The target is the YdhG-like domain-containing protein from a Chloroflexota bacterium.

Target sequence: MPVGRSGVPTRKLTAKPAKTVDDYIASAPKDRRAALTKLRQTIKAAAPKATEIVSYGMAGFKQGGERVAYFAYWKAHTALYGTSREFIDAHAAELKPYVQSKGTLQFPAGKPLPYGLVTKIVKDRVAEIERAG

Starting binder, the first reference: SFEEFLKNYKSMSAEEVADKLYDLVIEGAKEEGLSDPDGIYLVFIAYVEAAMGEIPDSFEEDLFEPFLENGKITKEQFIEIYKKYANQ

This is the structural model for those sequences.
């Protein structure tokens, strides 16, 4: 394990984070990339003022310094982070198959993502940001 | 030190391990001049991976949520998460 002088792992982490969302998606298995690309496009369409970043080693979207959405791919699923508790409660029947914890939704790999639900989630968050702003 | 921690942690309870690991991460982040939440999150991942080896995807996701919500994780939150996976 590479560690620094104090025994602390250095900036040489065990994995090198992608620098762009393009690179992040390219790092996924080939059979996952089309779905991740469409997820990215869905978020961008629902949040046209948001900018893309890679943060936490994940694909992130921010508007005016505020978090809009984060997503990440994993071995068995794609996760969407940061859905509000209020939105989850209001749409419990639609979201029940995907809710993992608090504000995390998980979409099984190999099945179509519910892009319409993603649009609703992102638009709700954008409306919240714009009301506060 | 983290190296000394790695030699001794197997004799410690899950709560003791998590408590010490948290302090080591915060101390290490300070030494590296890291104050950004995403950098600190990645340091947590690196330290836990060094201590446990392979980390379940669900652990990484559980660890991320406090950072997303609050820009940081408290020691109490980290202990709770660590114990969840150490007691499986």
């Amino acid at each position: 394990m590479p560690v620094g002088r104090s025994g602390v792992p250095t900036r040489k982490l065990t994995a090198k984070p992608a620098k762009t969302v393009d690179d992040y998606i390219a790092s996924a298995p080939k059979d996952r990339r089309a779905a991740l690309t469409k997820l990215r496009q869905t978020i961008k369409a629902a949040a046209p003022k948001a900018t893309e970043i890679v943060s936490y080693g994940m694909a992130g979207f921010k508007q005016g310094g505020e978090r809009v959405a984060y997503f990440a791919y994993w071995k068995a699923h794609t996760a969407l982070y940061g859905t509000s508790r209020e939105f989850i409660d209001a749409h419990a029947a639609e979201l029940k198959p995907y809710v993992q914890s608090k504000g995390t939704l998980q979409f099984p790999a190999g099945k179509p993502l519910p892009y319409g639900l993603v649009t609703k989630i992102v638009k709700d968050r954008v409306a919240e940001i714009e009301r506060a702003g | 030190s983290f190296e000394e921690f790695l030699k001794n942690y197997k004799s410690m309870s899950a709560e003791e391990v998590a408590d010490k690991l948290y302090d080591l991460v915060i101390e290490g982040a300070k030494e590296e001049g890291l104050s950004d939440p995403d950098g600190i999150y990645l340091v947590f991942i690196a330290y836990v991976e060094a201590a446990m080896g392979e980390i379940p995807d669900s652990f990484e996701e559980d660890l991320f949520e406090p950072f997303l919500e609050n820009g940081k994780i408290t020691k109490e939150q980290f202990i709770e998460i660590y114990k969840k996976y150490a007691n499986q």

All structures and effects described here are computed by models, and none has been checked at the bench.

## Mutant 1: E65D and L68A

Combining E65D and L68A, this mutant strongly underperforms the reference in silico. Both positions lie on the binder's helix 4. In the reference, Glu65 hydrogen-bonds to target Ser101 and Thr104, while Leu68 packs against target Arg67, Tyr70 and Tyr81. With the edits, the model no longer places either side chain reliably. Alanine is probably too small to fill leucine's place beside the tyrosines, although the pair does not separate that loss from the shortened acid at 65. The reference is unchanged.

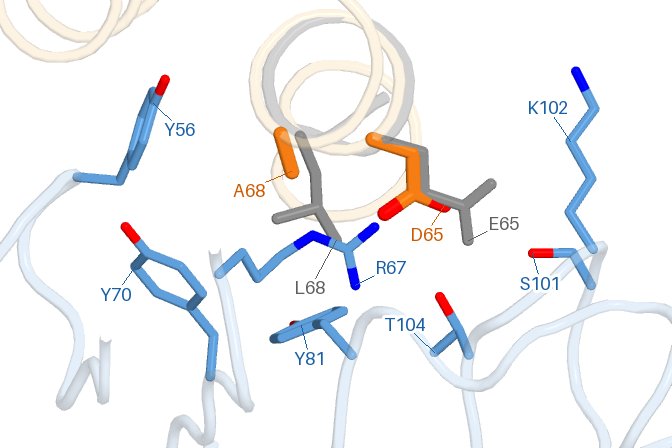
Close-up of E65D and L68A laid onto the reference pose, with the old side chains in gray, the new ones in orange and target residues including Arg67, Tyr70, Tyr81 and Ser101 in blue. In every panel, a dashed line is a polar contact in that particular model; some don't hold up in repeat predictions, and the text doesn't count them.

## Mutant 2: L24A and F67M

L24A, on helix 2, joins F67M, on helix 4, in a mutant that underperforms in silico. Position 24 has no steady contact with the target before or after. Binder Phe67 packs on target Tyr56; Met67 still does, and its backbone adds a hydrogen bond to the same residue. Binder Asp38 also gains contacts with target Ser55 and the backbone of Tyr56. Despite these gains the result is worse, perhaps because methionine lacks the aromatic ring that phenylalanine offers Tyr56. The reference stays in place.

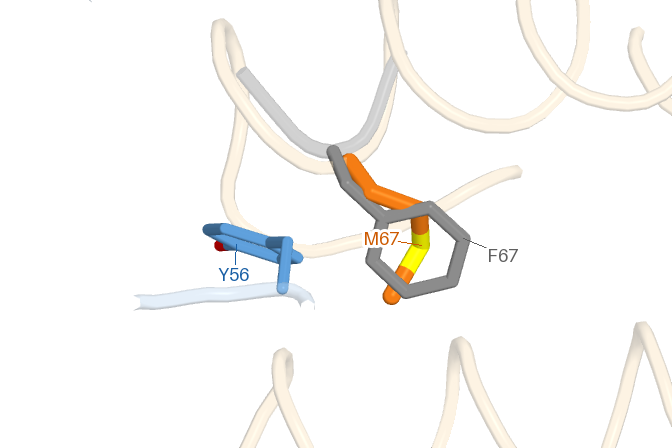
Close-up of F67M beside target Tyr56.

## Mutant 3: E60L and E61N

Here E60L and E61N change neighbors on helix 4, and the mutant falls far short of the reference in silico. Glu60 packs on target Trp74. Glu61 packs there too, and hydrogen-bonds to target Trp74, His77, Tyr81 and Gln106. Neither replacement has a dependable predicted position. Asparagine is shorter than glutamate and uncharged, which may leave this polar patch poorly served, but the leucine at 60 could also contribute. Neither edit is kept.

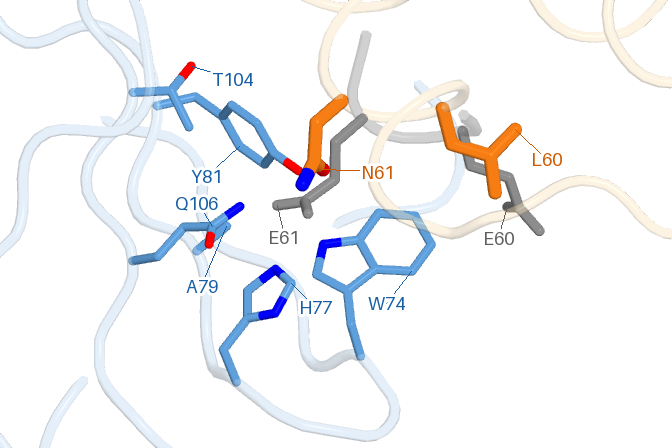
Close-up of E60L and E61N near target Trp74, His77, Tyr81 and Gln106.

## Mutant 4: E31V and E49N

With E31V on helix 2 and E49N on helix 3, the mutant performs on par with the reference in silico. Glu31 hydrogen-bonds to target Ser6, whereas Val31 only grazes it. Glu49 has no steady target contact, and Asn49 makes just a marginal one with target Met1. Valine cannot replace the lost hydrogen bond through its side chain, so the model seems to give that bond little weight. The reference does not change.

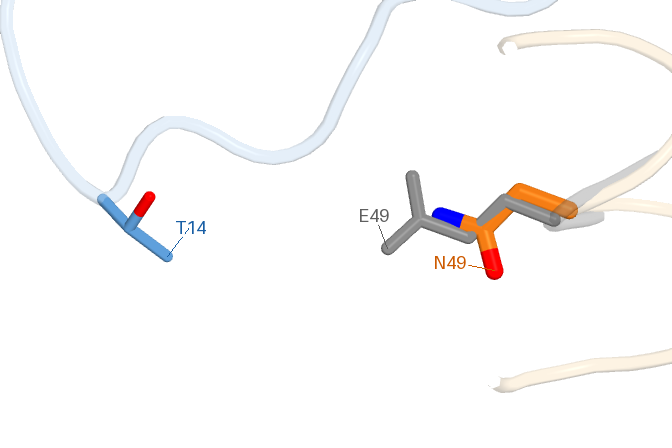
Close-up of E49N, with target Thr14 drawn.

## Mutant 5: E32D

The single edit E32D, on helix 2, leaves predicted performance about level with the reference. Glu32 has no steady contact with the target, while Asp32 forms a hydrogen bond to target Ser6. The edit keeps the negative charge and shortens the side chain by one carbon. As an inference, a lone polar contact at this spot adds little to the modelled interface. The reference carries on without it.

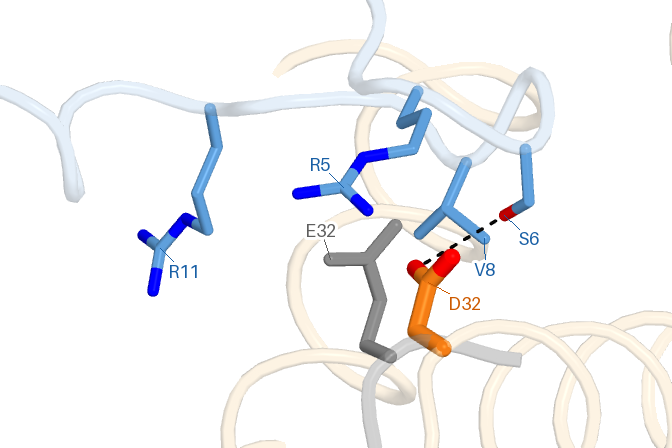
Close-up of E32D near target Arg5, Ser6, Val8 and Arg11.

## Mutant 6: L42E and L68A

L42E on helix 3 is paired with L68A on helix 4, and the mutant strongly underperforms in silico. Leu42 makes only slight contact with target Pro17 and Tyr56, while Leu68 packs against target Arg67, Tyr70 and Tyr81. Afterwards, neither new side chain has a trustworthy placement. The shrinkage at 68 removes hydrophobic bulk and the glutamate at 42 brings charge to a largely nonpolar spot; either could hurt, and this pair cannot say which does. Both edits are dropped.

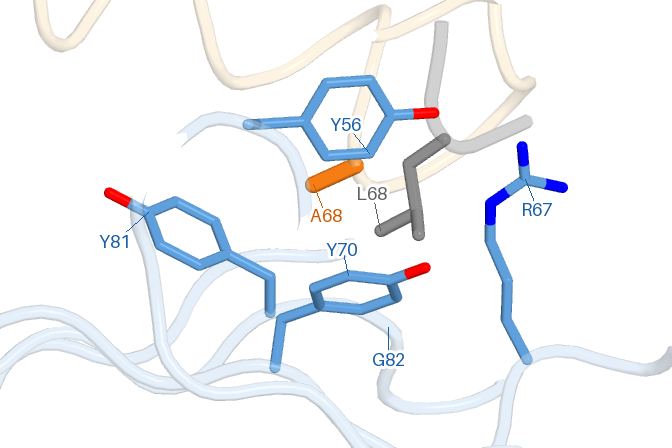
Close-up of L68A near target Arg67, Tyr70, Tyr81 and Gly82.

## Mutant 7: A46D

A46D, a lone edit on helix 3, outperforms the reference in silico. Ala46 packs on target Pro9. Asp46 gives up that contact, packs on target Thr10 instead and forms a salt bridge with target Arg11. The likely reason is charge: an acid suits this basic stretch of the target, where alanine offers no polar group. Because nothing else changes, the gain belongs to this edit. A46D is carried forward in the new reference.

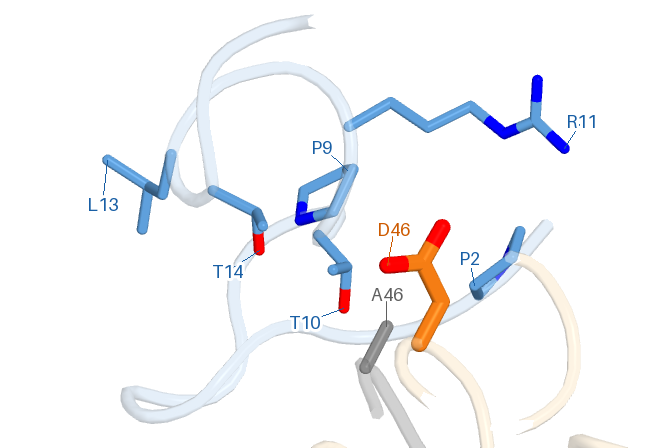
Close-up of A46D near target Pro9, Thr10, Arg11 and Thr14.

## Mutant 8: M52K and L68F

M52K on helix 3 and L68F on helix 4 together outperform the reference in silico. Position 52 has no steady target contact in either version. Phe68 keeps leucine's packing on target Arg67, Tyr70 and Tyr81, extends it to Gly82, and gains a backbone hydrogen bond to Arg67. The pose shifts as well: binder Glu61 loses its packing on Tyr81, and Phe67 trades packing on target Tyr56 for a backbone hydrogen bond. The larger aromatic side chain at 68 plausibly suits the tyrosines better, though M52K is not tested apart. Both edits enter the reference.

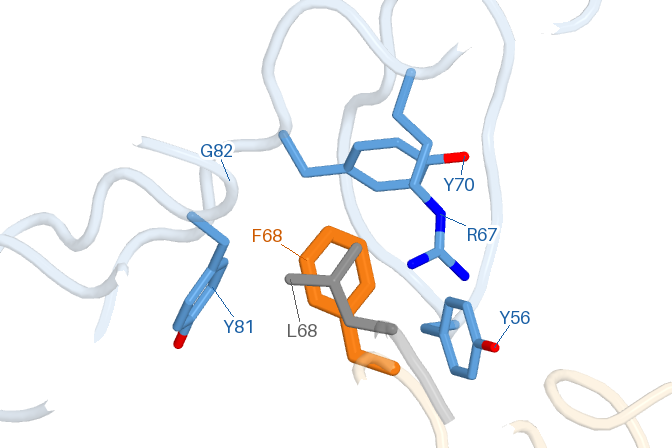
Close-up of L68F near target Tyr56, Arg67, Tyr70, Tyr81 and Gly82.

## Mutant 9: E32D and E60K

E32D returns, now alongside E60K on helix 4, and the mutant outperforms the reference in silico. On helix 2, Glu32 brushes target Val8, and Asp32 brushes Ser6 instead. Glu60 and Lys60 both pack on target Trp74, while binder Tyr47 loses its packing on target Pro9. Since E32D alone is neutral in the starting design, E60K may carry the gain, perhaps because a positively charged side chain sits well against an aromatic ring. That remains an inference across different backgrounds. Both edits join the reference.

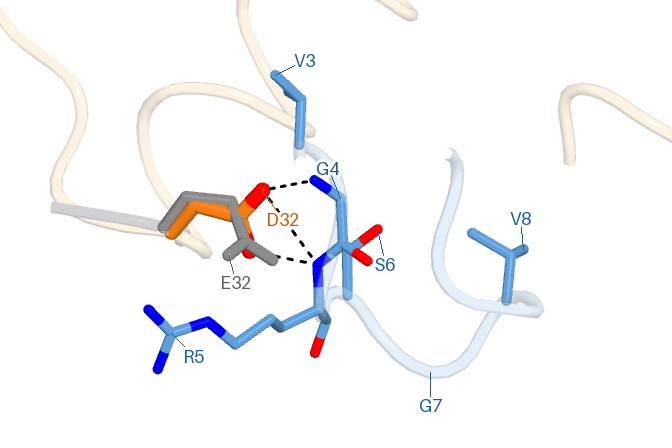
Close-up of E32D near target Ser6, Gly7 and Val8.

## Mutant 10: F2Y and E61D

F2Y on helix 1 and E61D on helix 4 give a mutant that strongly underperforms in silico. Tyr2 gains only a faint contact with target Pro9. Asp61 retains hydrogen bonds to target Trp74 and His77 and adds Tyr81 and Gln106, but it gives up packing on Trp74 for packing on Tyr81 and Thr104. Elsewhere, binder Leu42 loses Pro17, and Asp46 loses Leu13 and the backbone of Thr14. The new contacts around 61 do not explain so large a drop, and the edits are not separated. The reference holds.

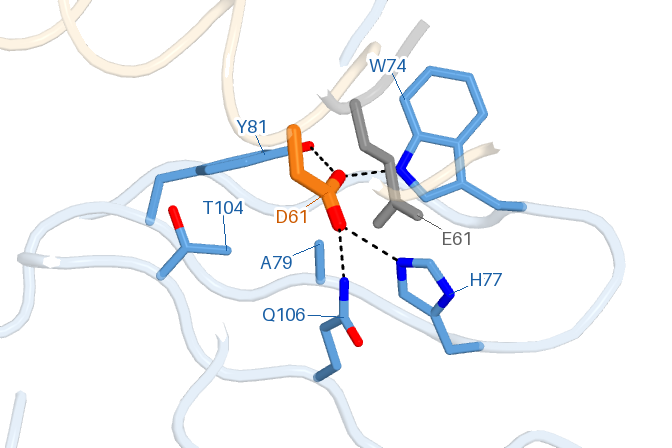
Close-up of E61D near target Trp74, His77, Tyr81, Thr104 and Gln106.

## Mutant 11: Y41R and F68Y

Y41R, on helix 3, and F68Y, on helix 4, leave the mutant far behind the reference in silico. Tyr41 packs on target Tyr56. Phe68 packs on target Arg67, Tyr70, Tyr81 and Gly82, with a backbone hydrogen bond to Arg67. The model finds no reliable position for either replacement. One possible reason is that both edits bring polarity to packed, largely aromatic surroundings, but their shares cannot be told apart. The reference keeps both original residues.

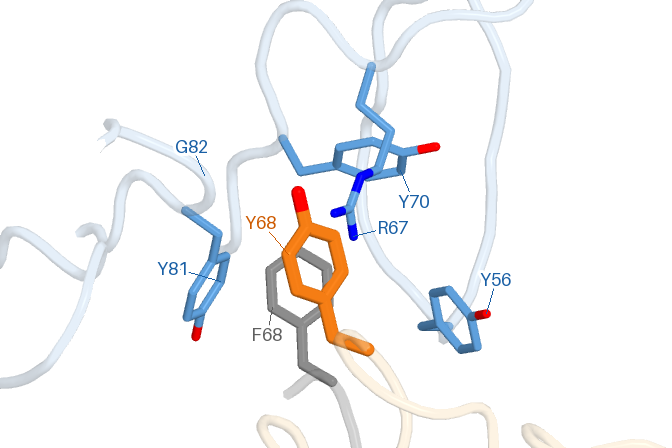
Close-up of F68Y near target Arg67, Tyr70, Tyr81 and Gly82.

## Mutant 12: E61A and F67H

E61A and F67H, both on helix 4, produce a mutant that strongly underperforms in silico. Glu61 packs on target Trp74 and hydrogen-bonds to Trp74 and His77. Phe67 packs on target Tyr56 and also bonds to it through its backbone. Both contact sets lose their dependable placement in the mutant. Alanine cannot replace the hydrogen bonds of the glutamate side chain, a plausible cause of trouble, although the histidine at 67 may matter too. Neither edit goes forward.

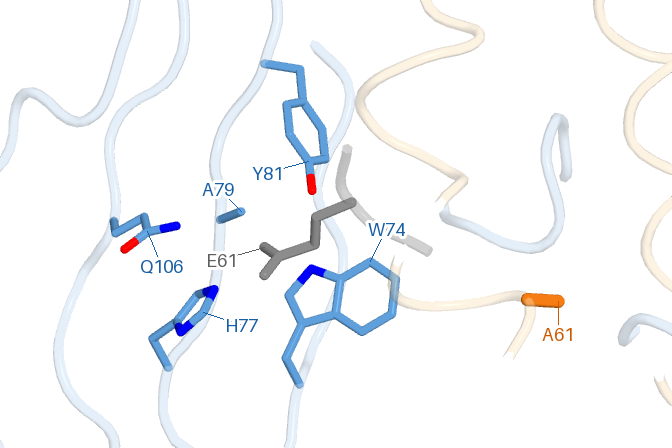
Close-up of E61A laid onto the reference pose near target Trp74, His77, Tyr81 and Gln106.

## Mutant 13: F64M

F64M, alone on helix 4, strongly underperforms the reference in silico. Phe64 packs on target Tyr56, Met58 and Tyr81, and Met64 reaches the same residues. Around it, binder Phe68 swaps target Gly82 for Tyr56 and Met58, and Asp46 loses its hydrogen bond to the backbone of Thr14. The contact list barely hints at so large a loss; the missing aromatic ring is a reasonable suspect. Phe64 remains in the reference.

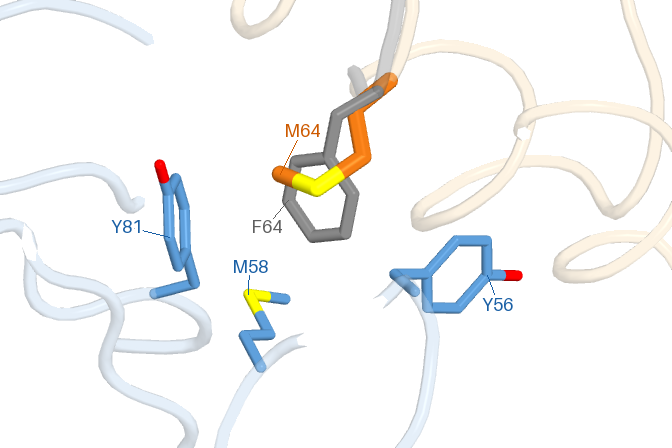
Close-up of F64M near target Tyr56, Met58 and Tyr81.

## Mutant 14: Y41F and Y47H

Two helix 3 edits, Y41F and Y47H, make a mutant that underperforms in silico. Phe41 keeps tyrosine's packing on target Tyr56. Tyr47 only skims target Arg11, whereas His47 packs on it and forms a hydrogen bond. On paper the contacts improve, so they do not account for the poorer result, and the pair leaves open which edit is responsible. Neither is adopted.

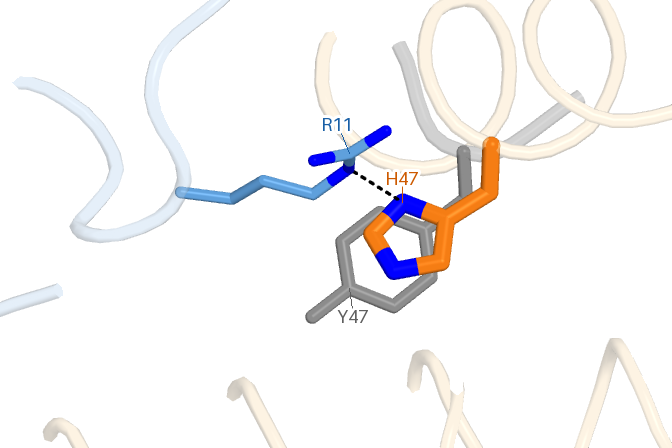
Close-up of Y47H near target Arg11.

## Mutant 15: L34F and L42M

L34F, in a loop, and L42M, on helix 3, combine in a mutant that underperforms in silico. Leu34 has no steady target contact, and Phe34 adds only a glancing one with target Arg11. Leu42 packs on target Leu13 and Pro17; Met42 keeps Pro17 but exchanges Leu13 for Tyr56. The whole pose also shifts, so the result cannot be pinned on either side chain. The reference stands.

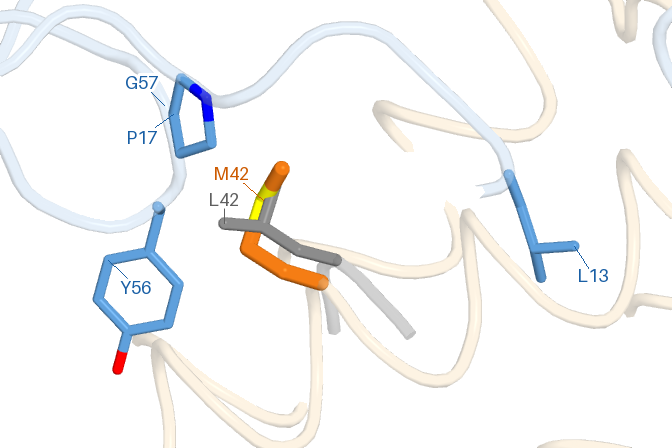
Close-up of L42M near target Leu13, Pro17 and Tyr56.

## Mutant 16: D46N and F64L

D46N on helix 3 and F64L on helix 4 yield a mutant that strongly underperforms in silico. Asp46 packs on target Leu13 and hydrogen-bonds to both the backbone and side chain of Thr14; Asn46 keeps only the packing. Leu64 still packs on target Tyr56, Met58 and Tyr81, while binder Phe68 exchanges Gly82 for Tyr56. Loss of the negative charge at 46 and of the aromatic ring at 64 may both weigh on the prediction, in unknown proportion. The reference is retained.

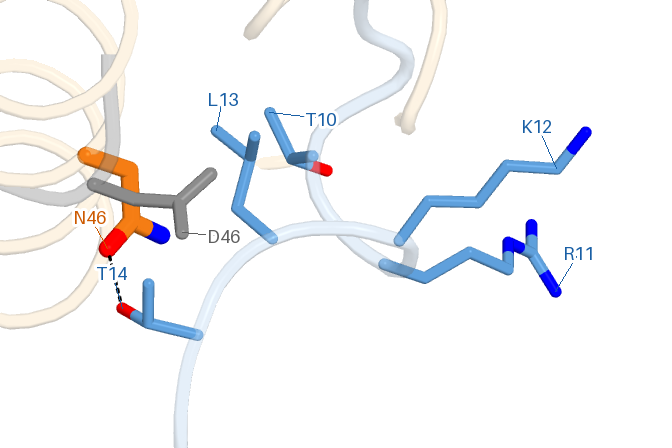
Close-up of D46N near target Arg11, Leu13 and Thr14.

## Final design

The reference from mutant 9 is the overall best, and it far outperforms the starting design in silico. It carries E32D, A46D, M52K, E60K and L68F.

Final sequence: SFEEFLKNYKSMSAEEVADKLYDLVIEGAKEDGLSDPDGIYLVFIDYVEAAKGEIPDSFKEDLFEPFFENGKITKEQFIEIYKKYANQ

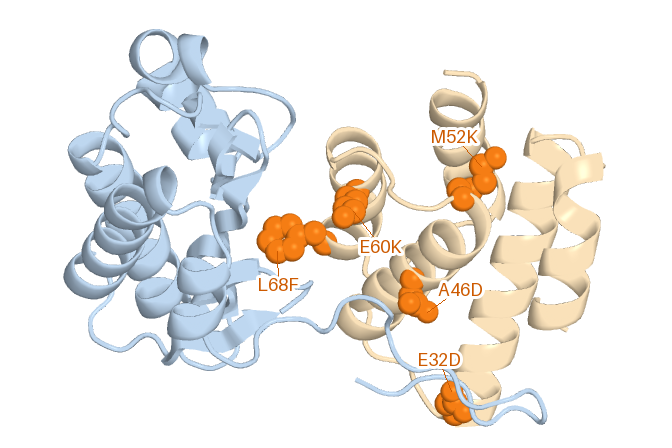
The whole final complex, with the target in pale blue, the binder in pale orange and the side chains changed from the start shown as orange spheres.

## What this target wants from a binder

The predictions favor a helix 4 that sets hydrophobic, aromatic side chains against target Tyr56, Met58, Tyr70 and Tyr81. Position 64 gives the clearest case: phenylalanine is preferred, and methionine alone is costly even though it touches the same residues. At 68, phenylalanine is the favored choice; alanine and tyrosine appear only in failing pairs, so their individual costs are unproven. Phenylalanine is also the safer choice at 67, with the same caution.

Position 61, facing target Trp74 and His77, favors glutamate. Asparagine, aspartate and alanine all accompany large predicted losses, though always beside another edit. Next to it, lysine at 60 is a promising partner for Trp74, but its benefit is not isolated.

On helix 3, aspartate at 46 is a supported gain, suited to the target stretch around Arg11 and Thr14. Tyrosine at 41 and leucine at 42 are best left alone, since every mutant changing them does worse, again only in combination. Polar contacts with target Ser6 from positions 31 and 32 appear to matter little.

The main things to avoid are trimming or adding polarity to the aromatic cluster, and removing the acid at 61. A longer contact list is no guarantee either: several mutants keep or gain contacts and still score worse in the model.